Designing an antibody against a cupin domain

A protein surface built from strands poses a mixed chemical problem: a binder must cover aromatic side chains while compensating charged and polar groups for the water it displaces. Here the surface belongs to an (S)-ureidoglycine aminohydrolase cupin domain-containing protein from Alphaproteobacteria, and the binder is an antibody Fv.

Target: MVGEPKHRTWNVEDDGEGTYAGLWESTPGEWRIEYDEWEFCHIISGEGTVTHDDGTTLRYGPGDAFVLRPGFRGTWRVDLTTRKHYVIRT

Starting design: VH: QVQLLESGGKLVKPGGSLRLSCAASGFTSKAPDSIWIRQAPGKGLEWISYIDVIHKYVIYADSLMGRFTISRDNAKNSLYLQMNSLRTEDTAVYYCARAESLEDDNGKFFSFLGHWGQGTLVTVSS VL: DIVMTQSPLSLPVTPGEPASISCRSSQSLLDSDGDDELEWYLQKPGQSPQLLIYLASNRASGVPDRFSGSGSGTDFTLKISRVEAEDAGVYYCMQDSWNIGTFGGGTKVEIK

Folding the sequences together gives this model.
Amino acid sequence: MVGEPKHRTWNVEDDGEGTYAGLWESTPGEWRIEYDEWEFCHIISGEGTVTHDDGTTLRYGPGDAFVLRPGFRGTWRVDLTTRKHYVIRT
Amino acid sequence: QVQLLESGGKLVKPGGSLRLSCAASGFTSKAPDSIWIRQAPGKGLEWISYIDVIHKYVIYADSLMGRFTISRDNAKNSLYLQMNSLRTEDTAVYYCARAESLEDDNGKFFSFLGHWGQGTLVTVSS
Amino acid sequence: DIVMTQSPLSLPVTPGEPASISCRSSQSLLDSDGDDELEWYLQKPGQSPQLLIYLASNRASGVPDRFSGSGSGTDFTLKISRVEAEDAGVYYCMQDSWNIGTFGGGTKVEIK
Repeated sequence: MVGEPKHRTWNVEDDGEGTYAGLWESTPGEWRIEYDEWEFCHIISGEGTVTHDDGTTLRYGPGDAFVLRPGFRGTWRVDLTTRKHYVIRT
Repeated sequence: QVQLLESGGKLVKPGGSLRLSCAASGFTSKAPDSIWIRQAPGKGLEWISYIDVIHKYVIYADSLMGRFTISRDNAKNSLYLQMNSLRTEDTAVYYCARAESLEDDNGKFFSFLGHWGQGTLVTVSS
Repeated sequence: DIVMTQSPLSLPVTPGEPASISCRSSQSLLDSDGDDELEWYLQKPGQSPQLLIYLASNRASGVPDRFSGSGSGTDFTLKISRVEAEDAGVYYCMQDSWNIGTFGGGTKVEIK
């Protein structure tokens, strides 16, 4: 983990069967992410970069949407405090 | 009817270890944001630890750095607190709690500690 | 660390009279959405704490309308318009900015 990012989650859906949805926020920093789940991300505000271990990168800004799929391994870097809606399926 | 039930509180000597459990029943949710809170005899409430299982994130109160470990077994719908190097000032009733998050009619998200257990007493004494 | 300071520490009240409890935070509790991450809880004698107010001013389900929360930023107030015997107990404010909690020291409301 690089920097001292602070994270905050408001999870408003947990069906007991692996579906989650809510709001997430992080201040600037960089940390490793390893997904065994499926996640839809809709960026409300902020800027950053999601980088796969193979070097493929996605730079995001407000209004962008993307999916992280099972098997994704890489890093999430927040440059400006990021707020996203998410839907997770495990 | 939903319920949180703490267990494992007992008398231990200073320097000892103890694991507390919190069993949940009646809840649909299996990966809640979960908190340990304690209350020393005659004193106020002290928030001590938080876990977000979805994002794999834990927080501890600074005063407890390195001595306590929060964990969760989602299959058993159970929350744990491993307490090591216990001191007399750790004597308290320990509560587990669940944070609830909701979205209101205007799309505003908010959280609060909506469910609390009954507490389990830990006494640390020579 | 955020420090939460409550006053008064003890508040004897005659039934039917108003009560007012102050809570101050060492840092602003406004989140990026403009909401204050501040809750009020009541711990009645021999019971676990129960939620009264969330986001500084919203009554939790089942909480009588004689309870109201106000304030923003660093200064917050819980008011009871007419105290009833069942309102006795210790009142706590709590901040939970960034999922890090801190309780105030508590205010013991006693019915005279």

However plausible they seem, all structures and binding outcomes here are computed, not measured. HC and LC mark the antibody's heavy and light chains, each numbered sequentially; residues without a prefix belong to the target.

Which is predicted to bind more tightly, the starting design or a variant with HC Phe110 to Tyr, LC Ser32 to Gly and LC Asp33 to Glu? Neither, so the starting design stays. Glycine gives up hydrogen bonds to Glu25 and Arg83, while glutamate preserves the salt bridge to Arg83 and adds packing, perhaps compensating. Either ring at HC 110 only grazes Trp10.

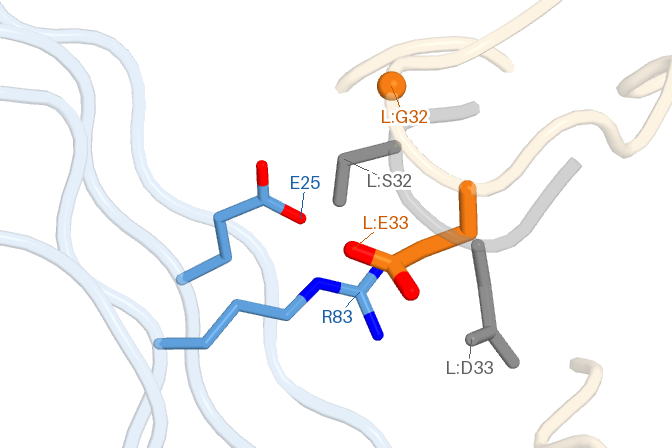
LC Asp33 to Glu and LC Ser32 to Gly, with old side chains gray, new ones orange, and target Glu25 and Arg83 blue. Here and below, any dashes link polar atoms that lie close in one sampled model; some don't hold up in repeat predictions, and the text doesn't count them.

Is combining HC Ser29 to Trp, HC Lys30 to Tyr and HC Ile54 to Met a predicted upgrade? No, it is a large downgrade. The bulkier CDR-H1 loses a backbone hydrogen bond to Asp14. Methionine leaves Asn11 for Glu37, Ile88 and Thr90, while nearby HC Asp52 and HC His55 lose their hydrogen bonds to Thr9. Extra packing seems a poor substitute for these bonds.

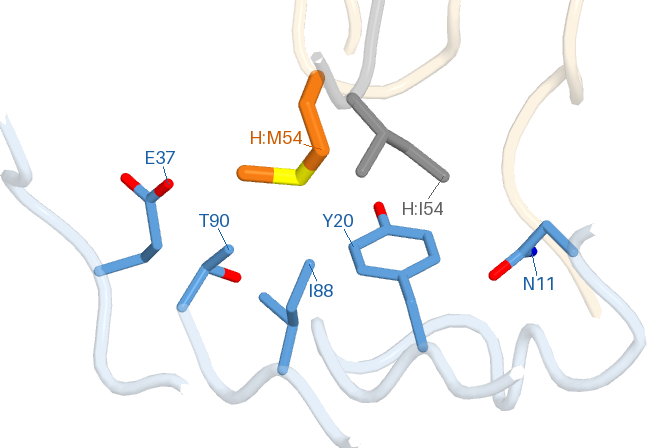
HC Ile54 to Met, with Asn11, Tyr20, Glu37, Ile88 and Thr90.

Are HC Phe109 to Tyr, HC Ser111 to Val and LC Asp31 to Trp together neutral for predicted binding? No, they are detrimental. Tyrosine loses contact with Gly22, but valine meets Trp10 and tryptophan hydrogen-bonds to Glu25. The contacts do not readily explain the decline.

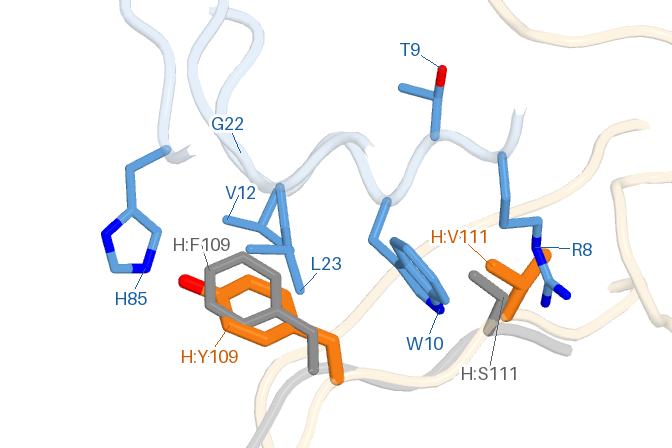
HC Phe109 to Tyr and HC Ser111 to Val, with Trp10, Val12, Gly22 and Leu23.

True or false: HC Ser101 to Phe, HC Glu103 to Tyr and HC Phe109 to Trp would improve modelled binding? False, the variant underperforms. In CDR-H3, HC 101 loses Asn11, HC 109 loses Gly22, and the tyrosine finds no lasting partner. Larger rings apparently fit no better here.

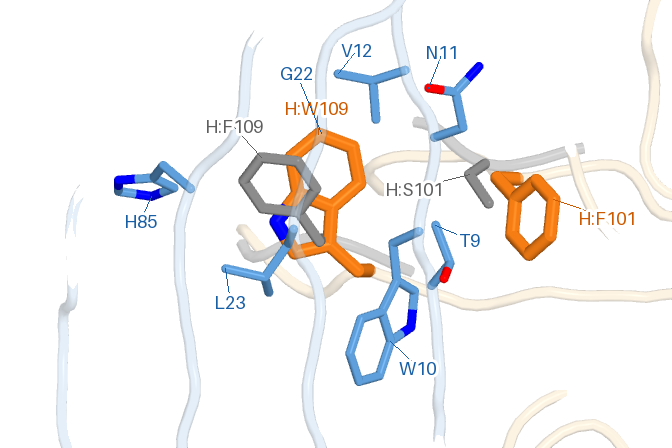
HC Phe109 to Trp and HC Ser101 to Phe, with Trp10, Asn11 and Gly22.

Which should bind more tightly, the starting design or one with HC Ser101 to Asp, HC Phe109 to Trp and HC Ser111 to Asp? The prediction favors the starting design. HC Asp101 only brushes Trp10 and Asn11, and the tryptophan loses Gly22 and Leu23. HC Asp111 lies against Trp10, where shielding a charge from water may be costly.

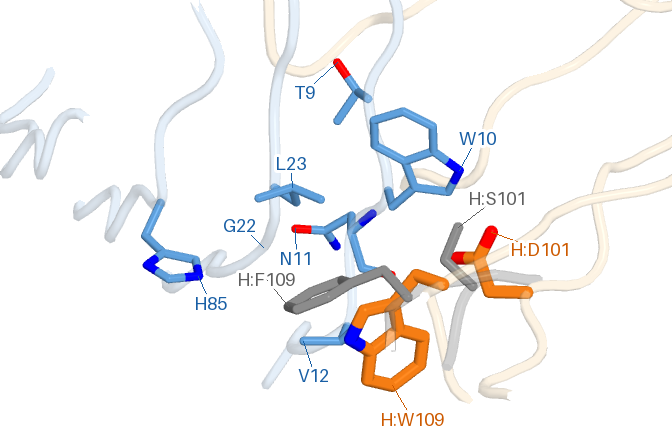
HC Phe109 to Trp and HC Ser101 to Asp, with Trp10, Asn11 and Leu23.

Is HC Ser101 to Val with LC Trp98 to Ser an upgrade? No, it is a predicted downgrade. The CDR-L3 tryptophan spans Lys6, His7, Arg8, Glu25 and Thr27, whereas serine reaches only Lys6. That lost coverage probably matters, though valine also drops Asn11.

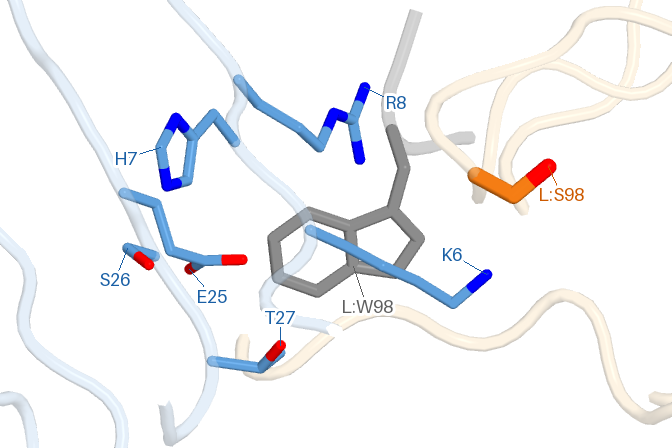
LC Trp98 to Ser, with Lys6, His7, Arg8, Glu25 and Thr27.

Is a variant with HC Lys30 to Leu, HC Asp52 to Leu and HC Ser101 to Pro neutral? No, its predicted binding is far worse. The antibody shifts, and CDR-H1 loses its backbone hydrogen bonds to Asp14. HC Leu52 touches Thr9 but cannot replace aspartate's hydrogen bond, and proline keeps Trp10 without Asn11.

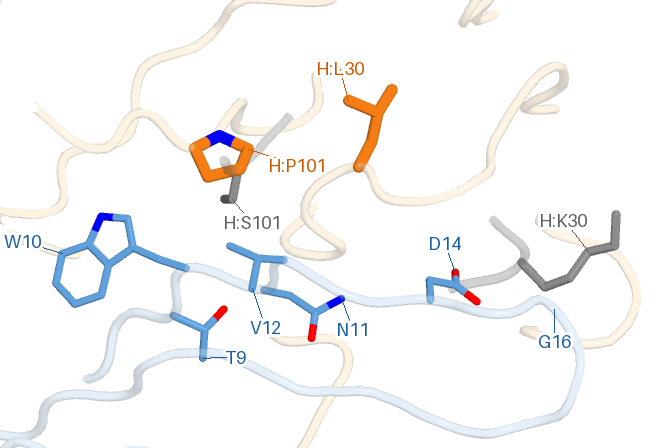
HC Ser101 to Pro and HC Lys30 to Leu, with Trp10, Asn11, Asp14 and Gly16.

True or false: HC Ile54 to Thr, HC Ser101 to Pro and HC Ser111 to Thr would beat the starting design? False, the variant is predicted to fall far short. No reliable binding arrangement emerges, so its contacts cannot be read. Isoleucine's packing against Asn11 and Tyr20 may be missed, and proline may distort CDR-H3.

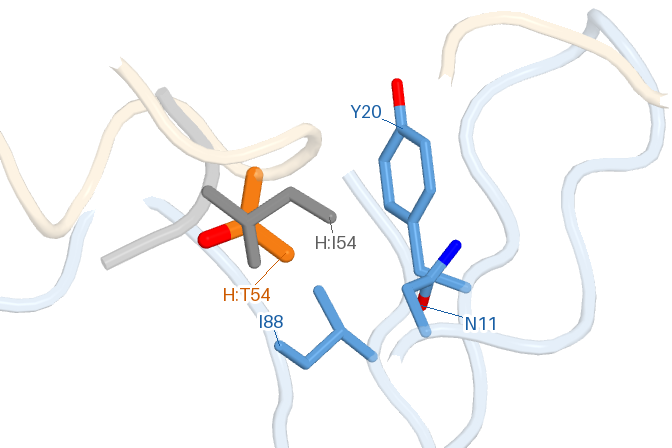
HC Ile54 to Thr, with Asn11, Tyr20 and Ile88.

Which has the tighter predicted binding, the starting design or a variant with HC Thr28 to Lys, HC Phe109 to Tyr and LC Glu37 to Tyr? The variant, which becomes the best design so far. HC Tyr109 keeps Trp10, Val12 and Leu23 and adds a hydrogen bond to His85. LC Tyr37 settles against Trp10, while LC Asp31 takes over the salt bridge to Arg8. Lysine touches Asp15 as threonine did. The gains apparently outweigh lost backbone bonds to Asp14, but no single change earns the credit: HC Tyr109 also appears in an earlier loser.

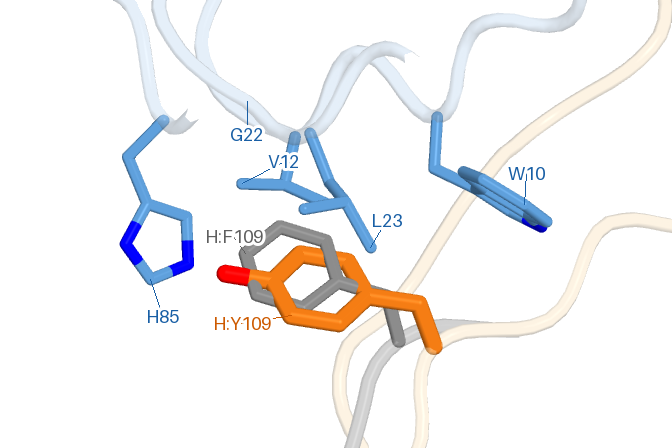
HC Phe109 to Tyr, with Trp10, Val12, Leu23 and His85.

Are HC Ser101 to Tyr, HC Leu102 to Val and LC Tyr37 to Ser an upgrade on this new design? No, they are a computed downgrade. HC Tyr101 spreads along Thr9 to Val12 and HC 102 stays peripheral, but serine surrenders the packing on Trp10 and the His85 bond disappears. Those losses may dominate.

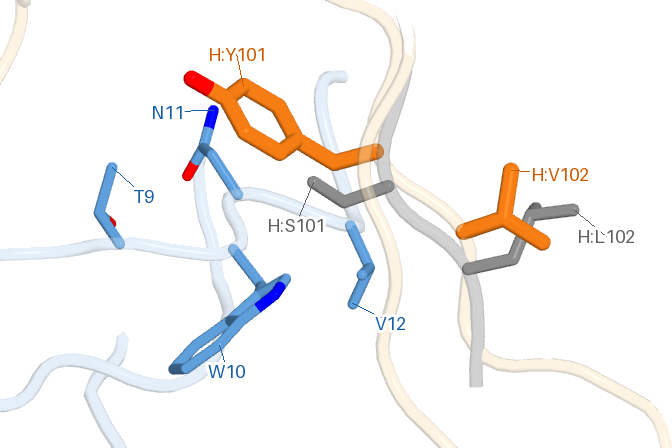
HC Ser101 to Tyr and HC Leu102 to Val, with Thr9 through Val12.

Is combining HC Leu102 to Gly, HC Phe110 to Tyr and LC Asn99 to Ser neutral? Yes, predicted binding is similar, and the changes are not kept. Serine trades packing on Arg8 for a hydrogen bond to the His7 backbone. Both HC positions hardly touch the target before or after.

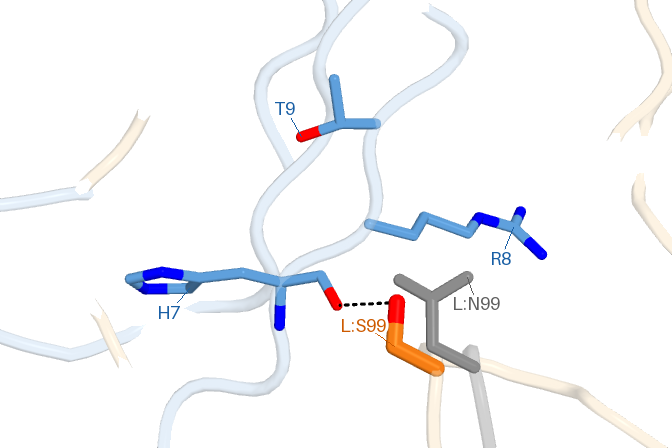
LC Asn99 to Ser, with His7, Arg8 and Thr9.

True or false: HC Ser111 to Asn, LC Asn99 to Ser and LC Ile100 to Lys would outperform the best design so far? False, the two roughly tie in the prediction, so nothing is adopted. The longer side chain at HC 111 bonds to the Thr9 backbone and rests on Trp10, and serine again bonds to His7. Losing the His85 bond may offset this. LC 100 remains without a stable partner.

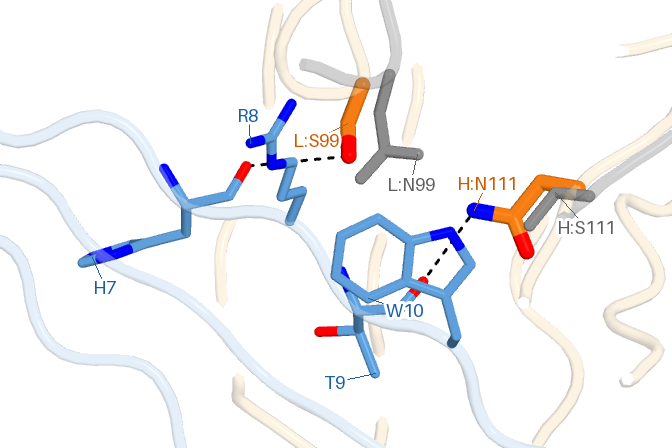
LC Asn99 to Ser and HC Ser111 to Asn, with His7 through Trp10.

Which is expected to bind more tightly, the best design so far or one with HC Asp52 to His, HC His55 to Val and LC Trp98 to Asp? The existing design. None of the replacements holds a steady contact. Gone are their predecessors' hydrogen bonds to Thr9, histidine's packing on Trp24 and Tyr86, and tryptophan's broad footprint.

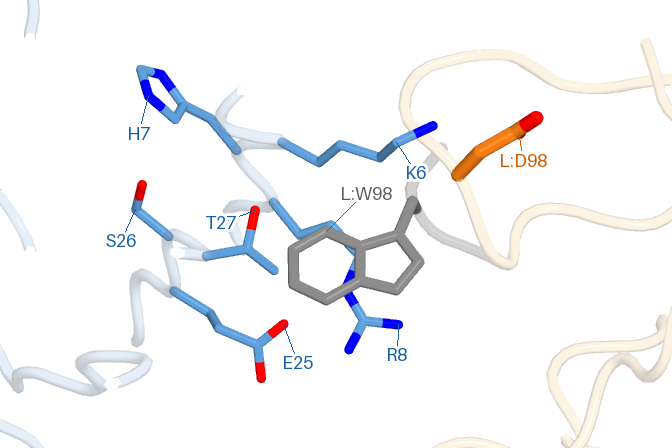
LC Trp98 to Asp, with Lys6, His7, Arg8, Glu25 and Thr27.

Do HC Ile54 to Met, HC Tyr109 to Ile and HC Ser111 to Arg make an upgrade? No, they make a large predicted downgrade. Methionine again loses Asn11, and isoleucine keeps the hydrophobic contacts but cannot bond to His85. Arginine reaches the Thr9 backbone, though its bulk and charge may be awkward there. HC Tyr57 also loses a bond to the His7 backbone.

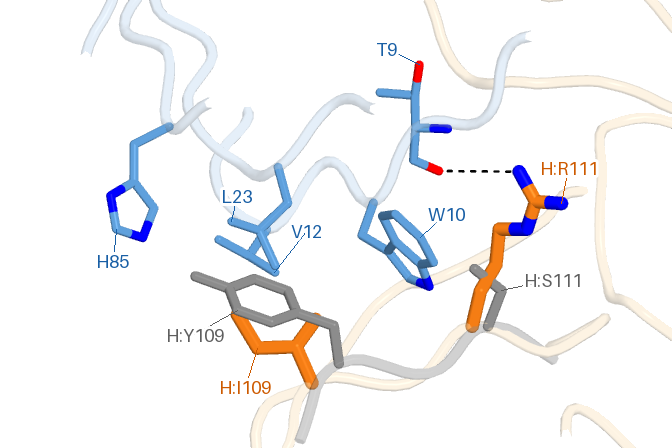
HC Tyr109 to Ile and HC Ser111 to Arg, with Thr9, Trp10, Leu23 and His85.

Is HC Lys28 to Leu with LC Asn99 to Trp neutral? No, it is predicted to be detrimental. Contact at HC 28 moves from Asp15 to Asp14, contact at LC 99 moves from Arg8 to Lys6, and HC Ser29 loses its bond to Asp14. Greasy side chains may suit these charged patches poorly.

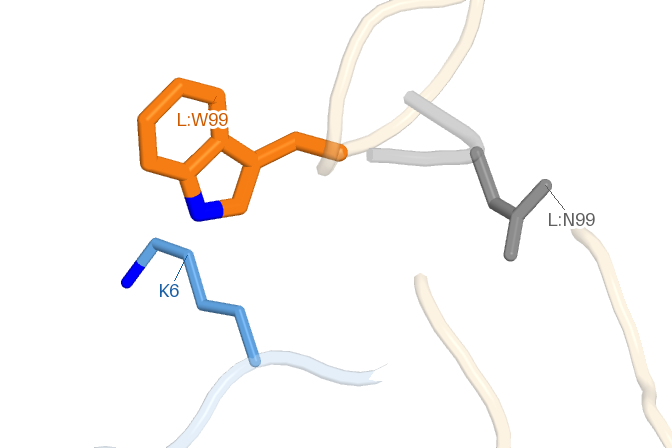
LC Asn99 to Trp near Lys6, with the old binder laid onto the new pose.

True or false: HC Ser29 to Gly, HC Ser111 to Asn and LC Asn99 to Ser would outperform the best design so far? True, predicted binding improves, and all three carry forward. Asparagine and serine bond to the Thr9 and His7 backbones, as in the earlier tie. Glycine sacrifices a bond to Asp14, but HC Lys30 and HC Ala31 regain their backbone bonds to it. Glycine's flexibility may make the difference, although this variant also lacks LC Lys100.

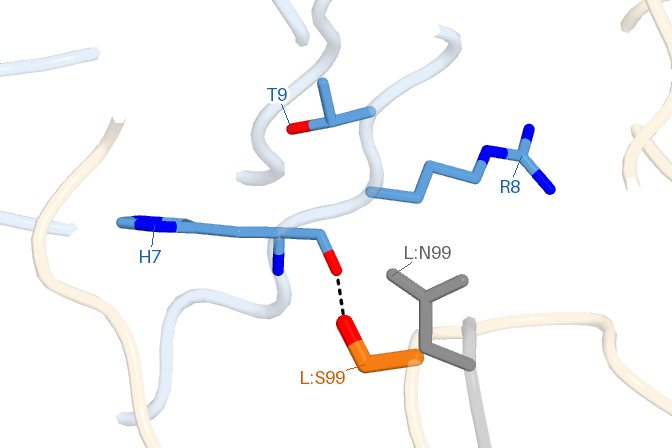
LC Asn99 to Ser, with His7, Arg8 and Thr9.

Which is modelled to bind more tightly, that design or one adding HC Asp33 to Gln and HC Leu102 to Gly? The variant, and both changes are kept. Aspartate only skims Thr9, whereas the longer, neutral glutamine hydrogen-bonds to its backbone. HC 102 remains marginal, so glutamine is the likelier contributor, though it is never tested alone.

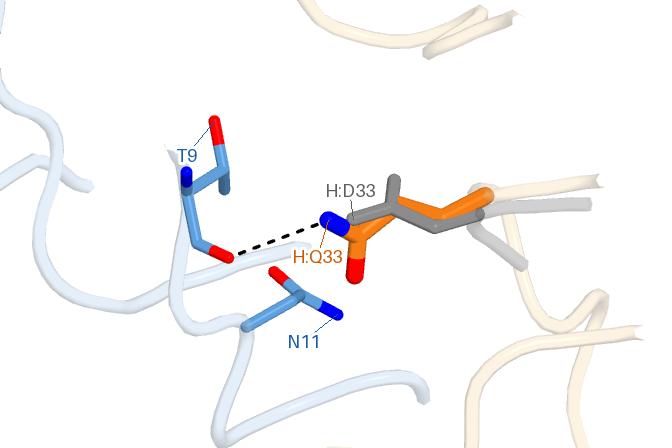
HC Asp33 to Gln, with Thr9 and Asn11.

This last variant is the best overall, with a confidently modelled interface and far better predicted binding than the start. It carries HC Lys28, HC Gly29, HC Gln33, HC Gly102, HC Tyr109, HC Asn111, LC Tyr37 and LC Ser99.

Final design: VH: QVQLLESGGKLVKPGGSLRLSCAASGFKGKAPQSIWIRQAPGKGLEWISYIDVIHKYVIYADSLMGRFTISRDNAKNSLYLQMNSLRTEDTAVYYCARAESGEDDNGKYFNFLGHWGQGTLVTVSS VL: DIVMTQSPLSLPVTPGEPASISCRSSQSLLDSDGDDYLEWYLQKPGQSPQLLIYLASNRASGVPDRFSGSGSGTDFTLKISRVEAEDAGVYYCMQDSWSIGTFGGGTKVEIK

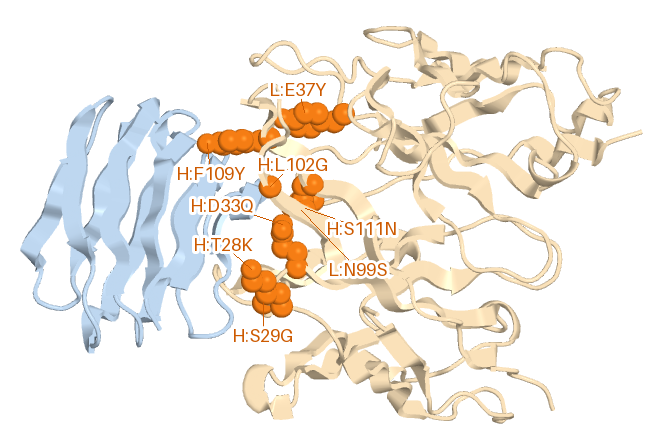
The final complex, with the target pale blue, the binder pale orange and side chains that differ from the start as orange spheres.

The predictions favor a binder that hydrogen-bonds along the target's backbone from His7 to Asn11, using neutral polar residues: HC Gln33, HC Tyr57, HC Ser101, HC Asn111 and LC Ser99. Around these, they favor rings at HC 109 and LC 37 against Trp10, a broad tryptophan at LC 98, and HC Ile54 against Asn11 and Tyr20. HC Asp52 and HC His55 hold Thr9, the CDR-H1 backbone holds Asp14, and LC Asp31 and LC Asp33 pair with Arg8 and Arg83.

Because the changes come in groups, warnings about single positions remain inferences. Still, every variant that replaces HC Lys30, HC Asp52, HC Ile54, HC Ser101 or LC Trp98 fares worse, as does each with a charge at HC 111. The predictions favor keeping those residues and avoiding added bulk that costs hydrogen bonds.